# Nanobody contacts on an Ascarididae dioxygenase homolog

The starting design was a nanobody that met its target, a 1,2-dihydroxy-3-keto-5-methylthiopentene dioxygenase homolog from Ascarididae, with all three CDR loops. CDR3 lay along a target helix and reached the adjoining strands, while CDR1 and CDR2 covered nearby strand and loop residues. All structures and outcomes here were computed from models of the interface, not measured.

Target sequence: MHAWQMERYACGDRRLPHHVFPPKILTPDQLHTLTGVVYYKVDIDDPNALKKRLSKVKSERNVSSSDIFQINSSFPDFEQKLEELYEPVVKDEDSVYLIMEGSAYYDVEKEEDDWIRINVEKGDLLVIPKGLPHRFTVTPKVHVFKNSSFTEKQ

Starting nanobody: QVKLQESGGGLVQPGESLTLSCAVSVRIDNFLLLGWYRQAPGKQREMVASIFFSGNANYLDSVKGRFTVSRDNTKNTVKLQMNSLKPEDTAIYYCNALSISILEAIDYWGQGTQVTVSS

The predicted pose of the binder on its target:
């Protein structure tokens, strides 16, 4: 997982890094302090490590619903779907995302027009707090992206 | 209900090959991991091979280069190609599927198929 300060008025391909110059990289602790976003690394290729890590995350939360999302660059509506997913959303509950395949950007708006870009890949788990505007796109190299999302509301 | 059914086990000579197959009663697209475990008499069940949704595979060190795991999402099957079989590969082989729901990892198991490599 890598996170950085975005330039305020990014132009061009939304899937470029769009970092400020010089790059301002954030540690997981700095990300949490600035935005409330929580990060966990999950070894999803090791079932025992996976079970232990998920049990810890679950002990901190009241999850009752889950969903699986997948997007594939070979589908004819791929670009239209990416446009829809880049529209910022604000949720009334925390959102937990576990990345299962591919790589993506989750952008969070810590202040009006002030975005942090979070690059996630397989084994990354993010918690985006309620009320924090966020948006999604995939990285340029991705062919298939898949995550699981988890929420408190049924 | 999710059901896993293994086939393809049997008795073989050292150096021979077998292909195990696992038929899954539901779509396998949404399982995190699919794989094969084995248990020899008096030993604990051990992971032999696993394959992630993306096709990335992991292997027990003693079978690397000899065994290949694969998945076929259209047929809802998982296969284990076992080449250069040795007497120490003798075991019951179990198909396994792992899913994640509500931040919990859930295992499903088949009934097992016997593989015997004569000494």
């Amino acid at each position: 997982m890598h996170a950085w300060q975005m330039e305020r008025y990014a132009c061009g391909d939304r899937r470029l890094p769009h970092h400020v110059f010089p790059p301002k990289i954030l540690t997981p602790d700095q990300l949490h302090t600035l935005t409330g976003v929580v990060y966990y690394k999950v070894d999803i290729d090791d079932p025992n490590a996976l079970k232990k890590r998920l049990s810890k995350v679950k002990s901190e939360r009241n999850v009752s619903s889950s969903d699986i999302f997948q997007i594939n660059s070979s589908f004819p509506d791929f670009e239209q779907k990416l446009e829809e997913l880049y529209e910022p959303v604000v949720k009334d509950e925390d959102s937990v995302y576990l990345i299962m395949e591919g790589s993506a950007y989750y952008d969070v708006e810590k202040e009006e027009d002030d975005w942090i870009r979070i690059n996630v890949e397989k084994g990354d788990l993010l918690v985006i707090p309620k009320g924090l505007p966020h948006r999604f796109t995939v990285t340029p190299k991705v062919h298939v992206f898949k995550n699981s999302s988890f929420t408190e509301k049924q | 209900q999710v059901k896993l059914q293994e086939s393809g086990g049997g008795l073989v000579q050292p150096g021979e090959s077998l292909t195990l197959s696992c038929a899954v009663s539901v779509r396998i697209d949404n399982f995190l991991l699919l794989g094969w475990y084995r248990q020899a008499p008096g030993k604990q069940r051990e992971m032999v091979a696993s394959i992630f949704f993306s096709g990335n595979a992991n292997y027990l060190d003693s079978v690397k280069g000899r065994f290949t795991v694969s998945r076929d999402n259209t047929k809802n099957t998982v296969k284990l190609q076992m080449n250069s079989l040795k007497p120490e590969d003798t075991a019951i082989y179990y198909c396994n599927a792992l899913s994640i729901s509500i931040l919990e990892a859930i295992d499903y198991w088949g009934q097992g198929t016997q593989v015997t490599v004569s000494s």

Residues are numbered sequentially along each chain, not by an antibody scheme. Every edit was made to the nanobody, on the best design so far, called the working design.

## CDR3 at the helix and strands

The first design carried I100→G, removing a side chain that rested against target L50, L54 and F150. Computed binding went down, and the starting design was kept. The variant could not be placed reliably, plausibly because glycine left this hydrophobic patch uncovered and made the loop more flexible.

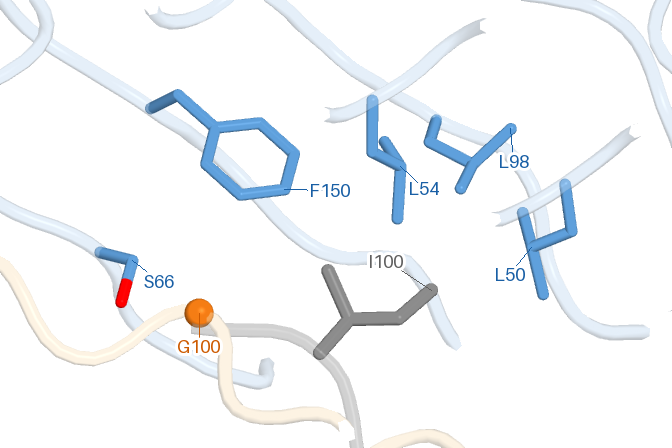
I100→G near target L50, L54 and F150, with the old side chain gray, the new one orange and target residues blue. Here and below, any dashes link polar atoms that lie close in one sampled model; only those that persist from model to model count as bonds in the text.

I102→L changed a residue that lay against target V63, S64 and S65 and made a backbone hydrogen bond to target K58. The edit was computed to be favorable and entered the working design. Leucine kept those contacts and added a backbone hydrogen bond to target S66, although binder L98 eased away from target P47. Moving the side-chain branch outward may have let the backbone settle closer to the strand.

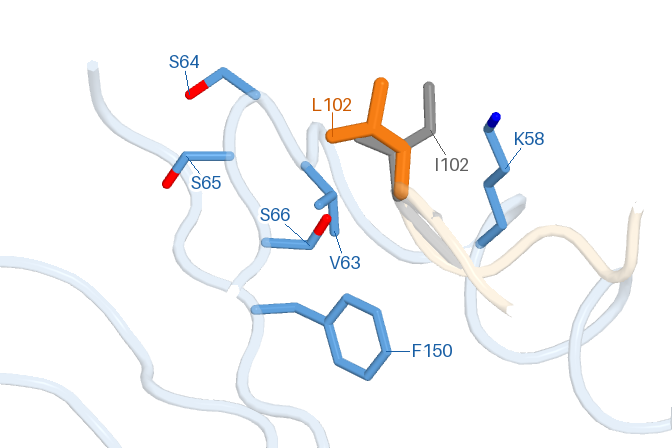
I102→L beside target K58 and V63 through S66.

## CDR2 near target M100

F52→H replaced a ring that touched target I44, D45 and K122. This brought a predicted gain and was carried forward. Histidine hydrogen-bonded to the backbone of target M100, binder N30 gained a hydrogen bond to target K146, and binder L33 came against target P47. A smaller, polar ring probably suited a site with a backbone group available for pairing.

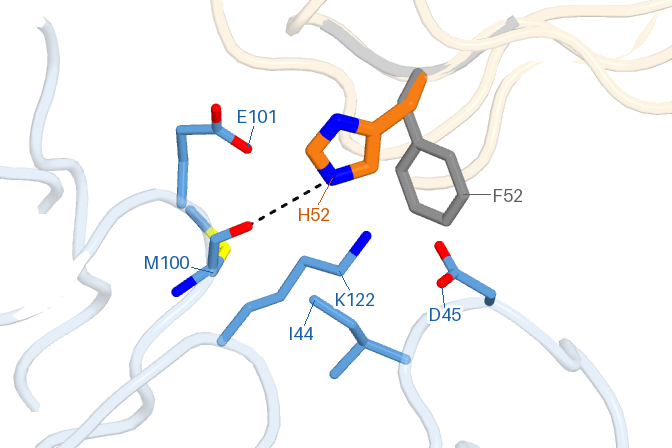
F52→H among target I44, D45, M100 and K122.

## CDR3 along the helix face

The next design combined I100→V, at the patch formed by target L50, L54 and F150, with A105→Y, where alanine touched target L50 and K51. It was expected to be a far weaker binder and was dropped. No dependable pose emerged. Valine may have underfilled the patch, or tyrosine may have crowded the helix, but the two effects were not separated.

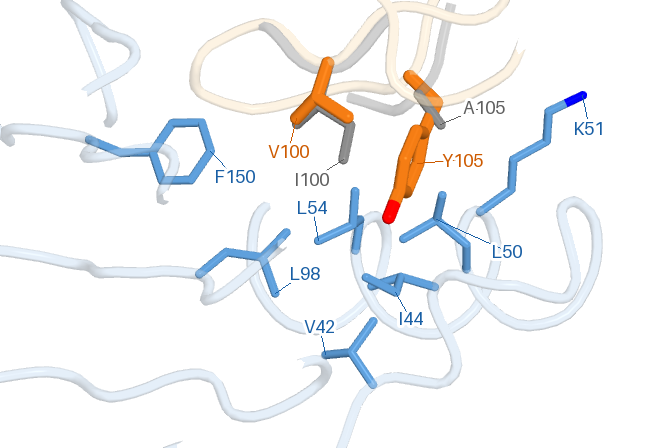
I100→V and A105→Y, laid onto the earlier pose, with target L50, K51, L54 and F150.

L98→I and S101→R came together. The leucine only grazed target P47, L50 and K51, while the serine hydrogen-bonded to target S66. Computed binding went up, and both edits were kept. I98 packed against target P47, whereas R101 gave up the hydrogen bond and made little contact. Binder L32, L33 and S50 gained contacts with target L50, D45 and P47, respectively, and binder N30 lost its hold on target I68 and K146. Closer packing around the start of the helix likely outweighed the losses.

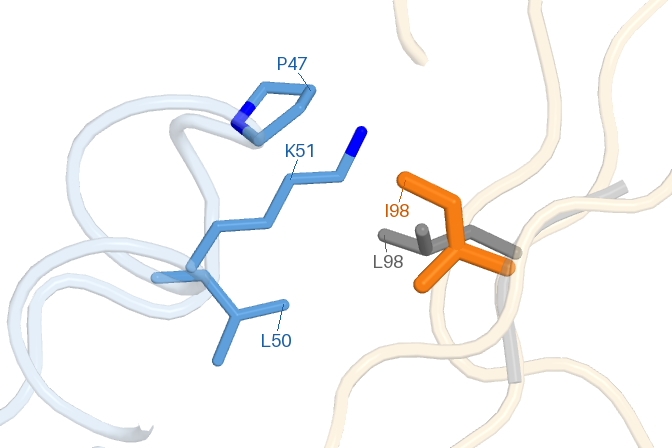
L98→I beside target P47, L50 and K51.

I98→W then put a bulky ring in place of the isoleucine on target P47. The predicted loss was large, so isoleucine stayed. The model found no reliable arrangement, suggesting that tryptophan was too big for the space against the helix.

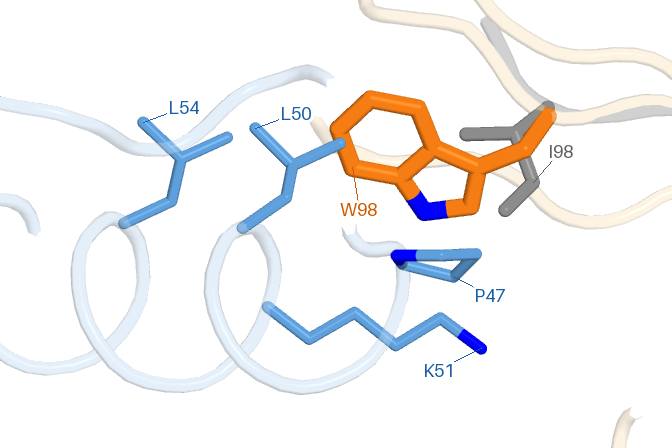
I98→W, laid onto the earlier pose, with target P47, L50, K51 and L54.

## The CDR2 edge and the CDR3 tip

S54→F enlarged a residue that scarcely reached target E101 and K122. It was computed to be unfavorable and was not kept. Phenylalanine lay against target E101 and V144, but binder L33, S50 and H52 lost their respective contacts with target D45, P47 and K122. Accommodating the ring apparently cost more than its own packing returned.

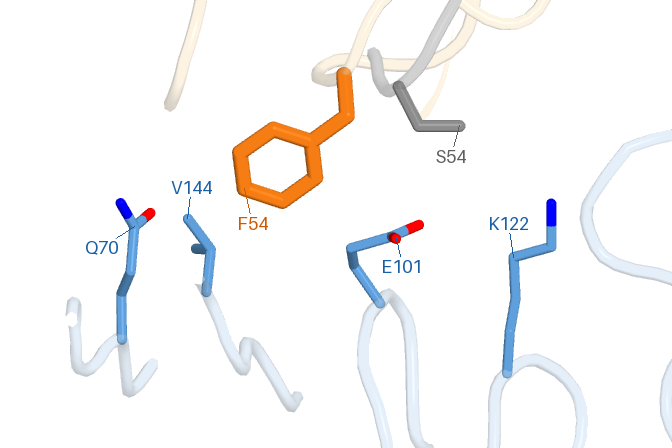
S54→F near target E101, K122 and V144.

In CDR3, L103→F altered a leucine seated among target V57, K58, V63 and F150. Computed binding fell sharply, and leucine was retained. The ring still touched target V57 and F150, but traded target K58 and V63 for L54, V96, L98 and L125. These hydrophobic contacts do not explain the loss, though a strained fit is possible.

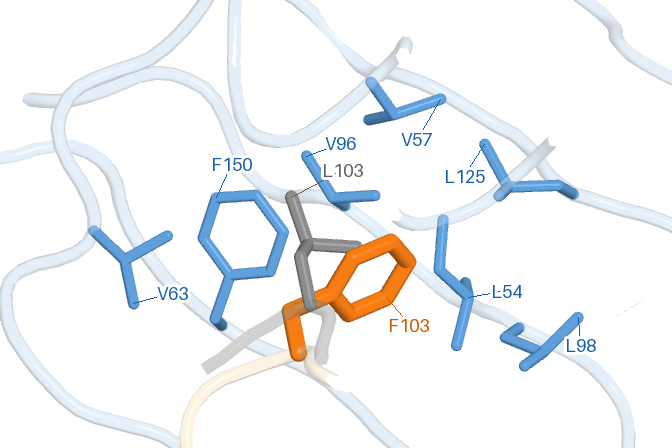
L103→F among target L54, V57, V63, V96, L98, L125 and F150.

One design made three CDR2 edits: F53→I, S54→R and N58→R. The phenylalanine had rested on target M100, E101 and K146, while the serine skimmed target E101 and K122 and the asparagine skimmed target D45 and D46. The result was expected to be a stronger binder and became the working design. R54 formed a salt bridge with target E101, and R58 formed salt bridges with target D43 and D45, while I53 made only faint contact. Pairing with these acidic residues probably drove the gain, though this design alone could not divide the credit.

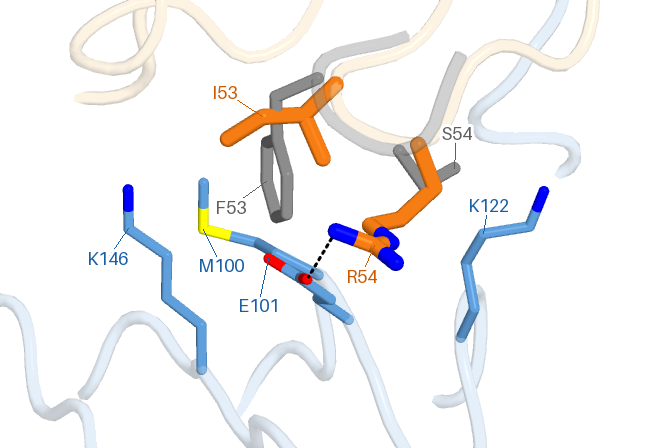
F53→I and S54→R with target M100, E101, K122 and K146.

## The helix start and the charged contacts

I98→L returned the residue on target P47 to its original identity. This was computed to be strongly unfavorable, and I98 remained. Leucine only brushed target P47, L50 and K51, and binder R58 lost its salt bridge to target D45. Since the two side chains are isomers, shape seemed to matter here beyond size or hydrophobicity.

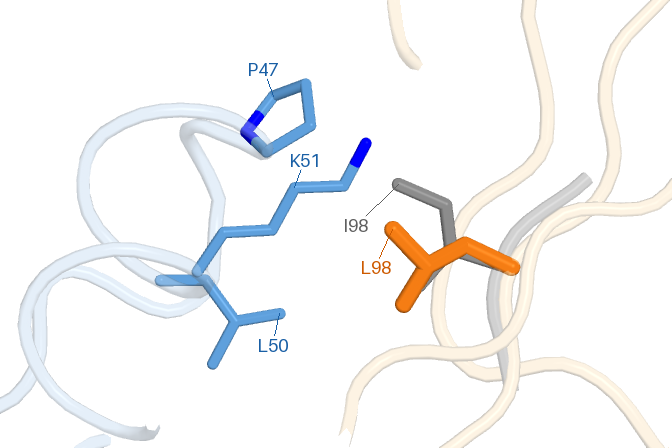
I98→L beside target P47, L50 and K51.

D107→Q neutralized the aspartate that formed a salt bridge with target K51. A large predicted loss ruled it out. The complex could not be modelled with confidence, consistent with the charge pair helping to hold CDR3 against the helix.

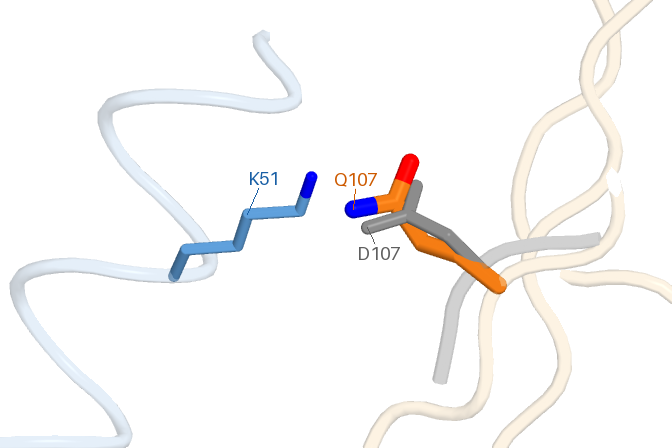
D107→Q, laid onto the earlier pose, with target K51.

R54→F exchanged the arginine paired with target E101 for an aromatic residue. Computed binding went down, so arginine stayed. Phenylalanine touched target E101 and V144, and binder I53 gained contact with target K146, but this packing apparently could not replace the salt bridge.

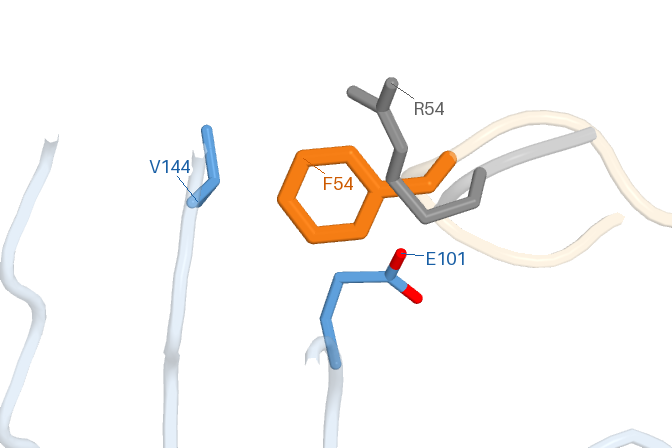
R54→F beside target E101 and V144.

## CDR1 and the neighboring loops

L32→M was paired with I98→S. The leucine had nestled among target I44, L50 and M100, and the isoleucine had covered target P47. This design was expected to bind far more weakly and was set aside. Its placement was uncertain. Serine probably surrendered the packing on the proline, although the longer, more flexible methionine may also have contributed.

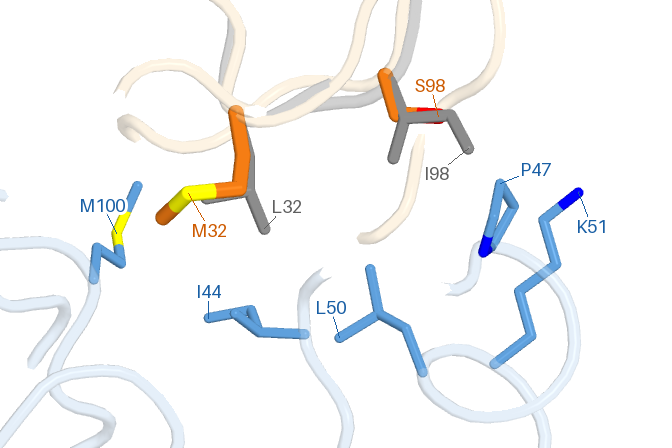
L32→M and I98→S, laid onto the earlier pose, with target I44, P47, L50 and M100.

Another design joined L32→V, R54→N and R101→G. L32 touched target I44, L50 and M100, R54 paired with target E101, and R101 hardly met target S66 and F150. Computed binding was about level, and the working design stood. Valine held target I44 and M100, while N54 and G101 made little contact. Binder I100 lost target L54, and binder L102 lost its hydrogen bond to target S66. In return, binder E104 gained a salt bridge to target K58 and binder A105 reached target L50, which may have offset the losses.

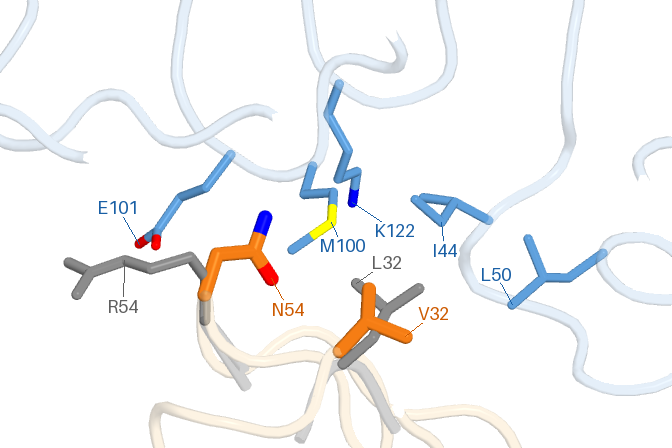
L32→V and R54→N with target I44, L50, M100, E101 and K122.

## Target E101 and the pocket by F150

R54→H placed a shorter side chain where arginine bridged to target E101. The edit was computed to be unfavorable and was discarded. Histidine still touched that glutamate, and binder H52 gained contact with target I44, but the salt bridge was gone. Histidine is mostly uncharged at neutral pH, which likely made it a poorer partner.

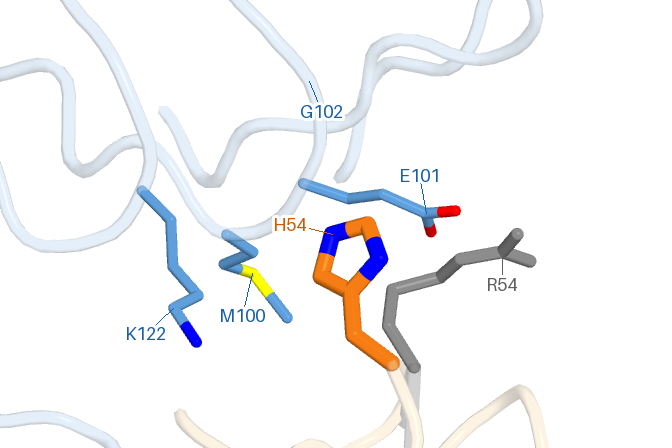
R54→H near target M100, E101 and K122.

L103→R introduced a charge where leucine sat among target V57, K58, V63 and F150. Computed binding dropped steeply, leaving the working design unchanged. There was no trustworthy pose to inspect, but burying a long, charged side chain in this largely nonpolar pocket would presumably be costly.

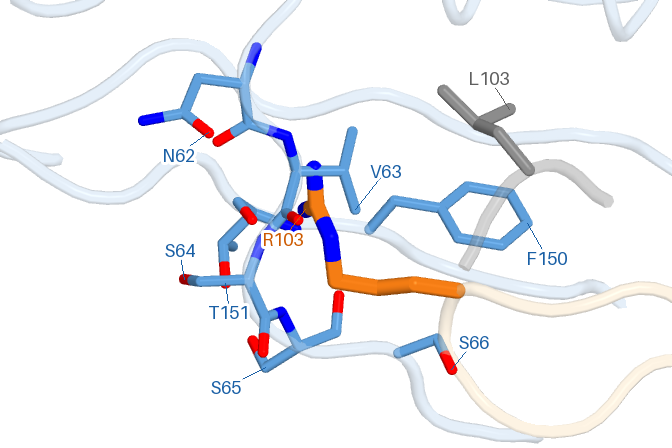
L103→R, laid onto the earlier pose, with target V63 through S66 and F150.

## CDR1 at target I44 and P47

L32→D put an acid in place of the leucine against target I44, L50 and M100. The predicted loss was large, and the edit was rejected. Aspartate formed a salt bridge with target K146, and binder I100 reached target M100. However, the leucine's packing disappeared, as did the hydrogen bonds from binder D29 to target K146 and from binder H52 to target M100. The new charge pair seemingly could not repay that disruption.

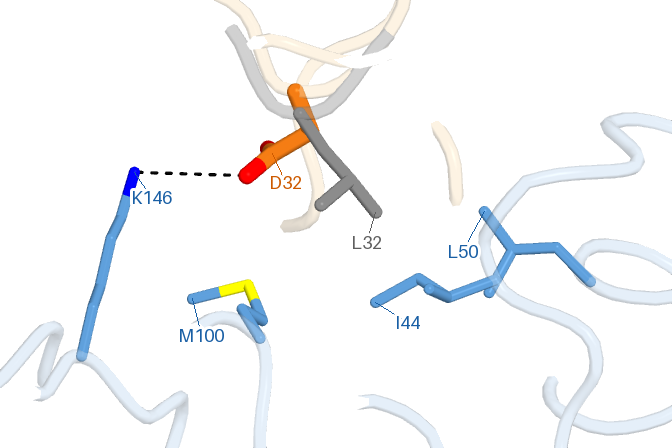
L32→D among target I44, L50, M100 and K146.

L33→Y swapped the leucine resting on target D45 and P47 for an aromatic residue. The design was expected to be a much weaker binder, and L33 was kept. No reliable complex was obtained, perhaps because tyrosine crowded the start of the helix.

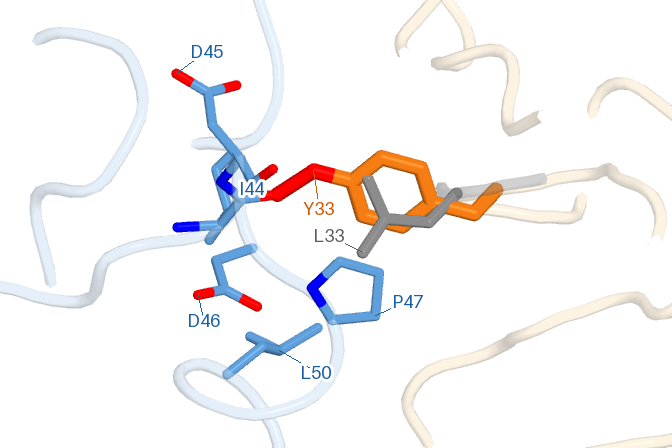
L33→Y, laid onto the earlier pose, with target I44, D45, D46 and P47.

## The whole interface

The best design carried F52→H, F53→I, S54→R, N58→R, L98→I, S101→R and I102→L. It was expected to be a far stronger binder than the start, and its interface was modelled with confidence.

Final nanobody: QVKLQESGGGLVQPGESLTLSCAVSVRIDNFLLLGWYRQAPGKQREMVASIHIRGNARYLDSVKGRFTVSRDNTKNTVKLQMNSLKPEDTAIYYCNAISIRLLEAIDYWGQGTQVTVSS

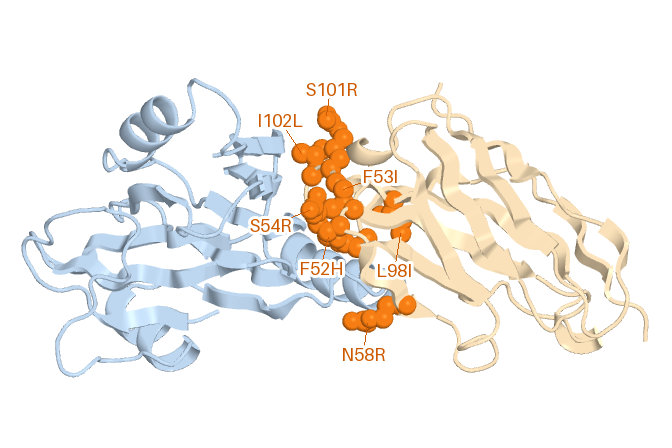
The final complex, with the target pale blue, the binder pale orange and side chains that differ from the start as orange spheres.

Overall, the predictions favored a center of closely fitted aliphatic side chains: binder L32 against target I44, L50 and M100; binder L33 and I98 on target P47; binder I100 on target L50, L54 and F150; and binder L103 among target V57, V63 and F150. Branching mattered, with isoleucine preferred at binder position 98 and leucine at 102, where the backbone bonded to target K58 and S66.

Around that center, they favored matched polar groups: binder H52 at the backbone of target M100, binder D107 opposite target K51, and arginines at binder positions 54 and 58 facing target E101, D43 and D45. R54 outperformed phenylalanine and histidine, although a combined design with asparagine there held level. The edits at binder positions 53, 58 and 101 were never tested alone.

The predictions argued against aromatic rings at binder positions 33, 54, 98 and 103, aspartate at 32, arginine at 103, glycine at 100 and loss of the negative charge at 107.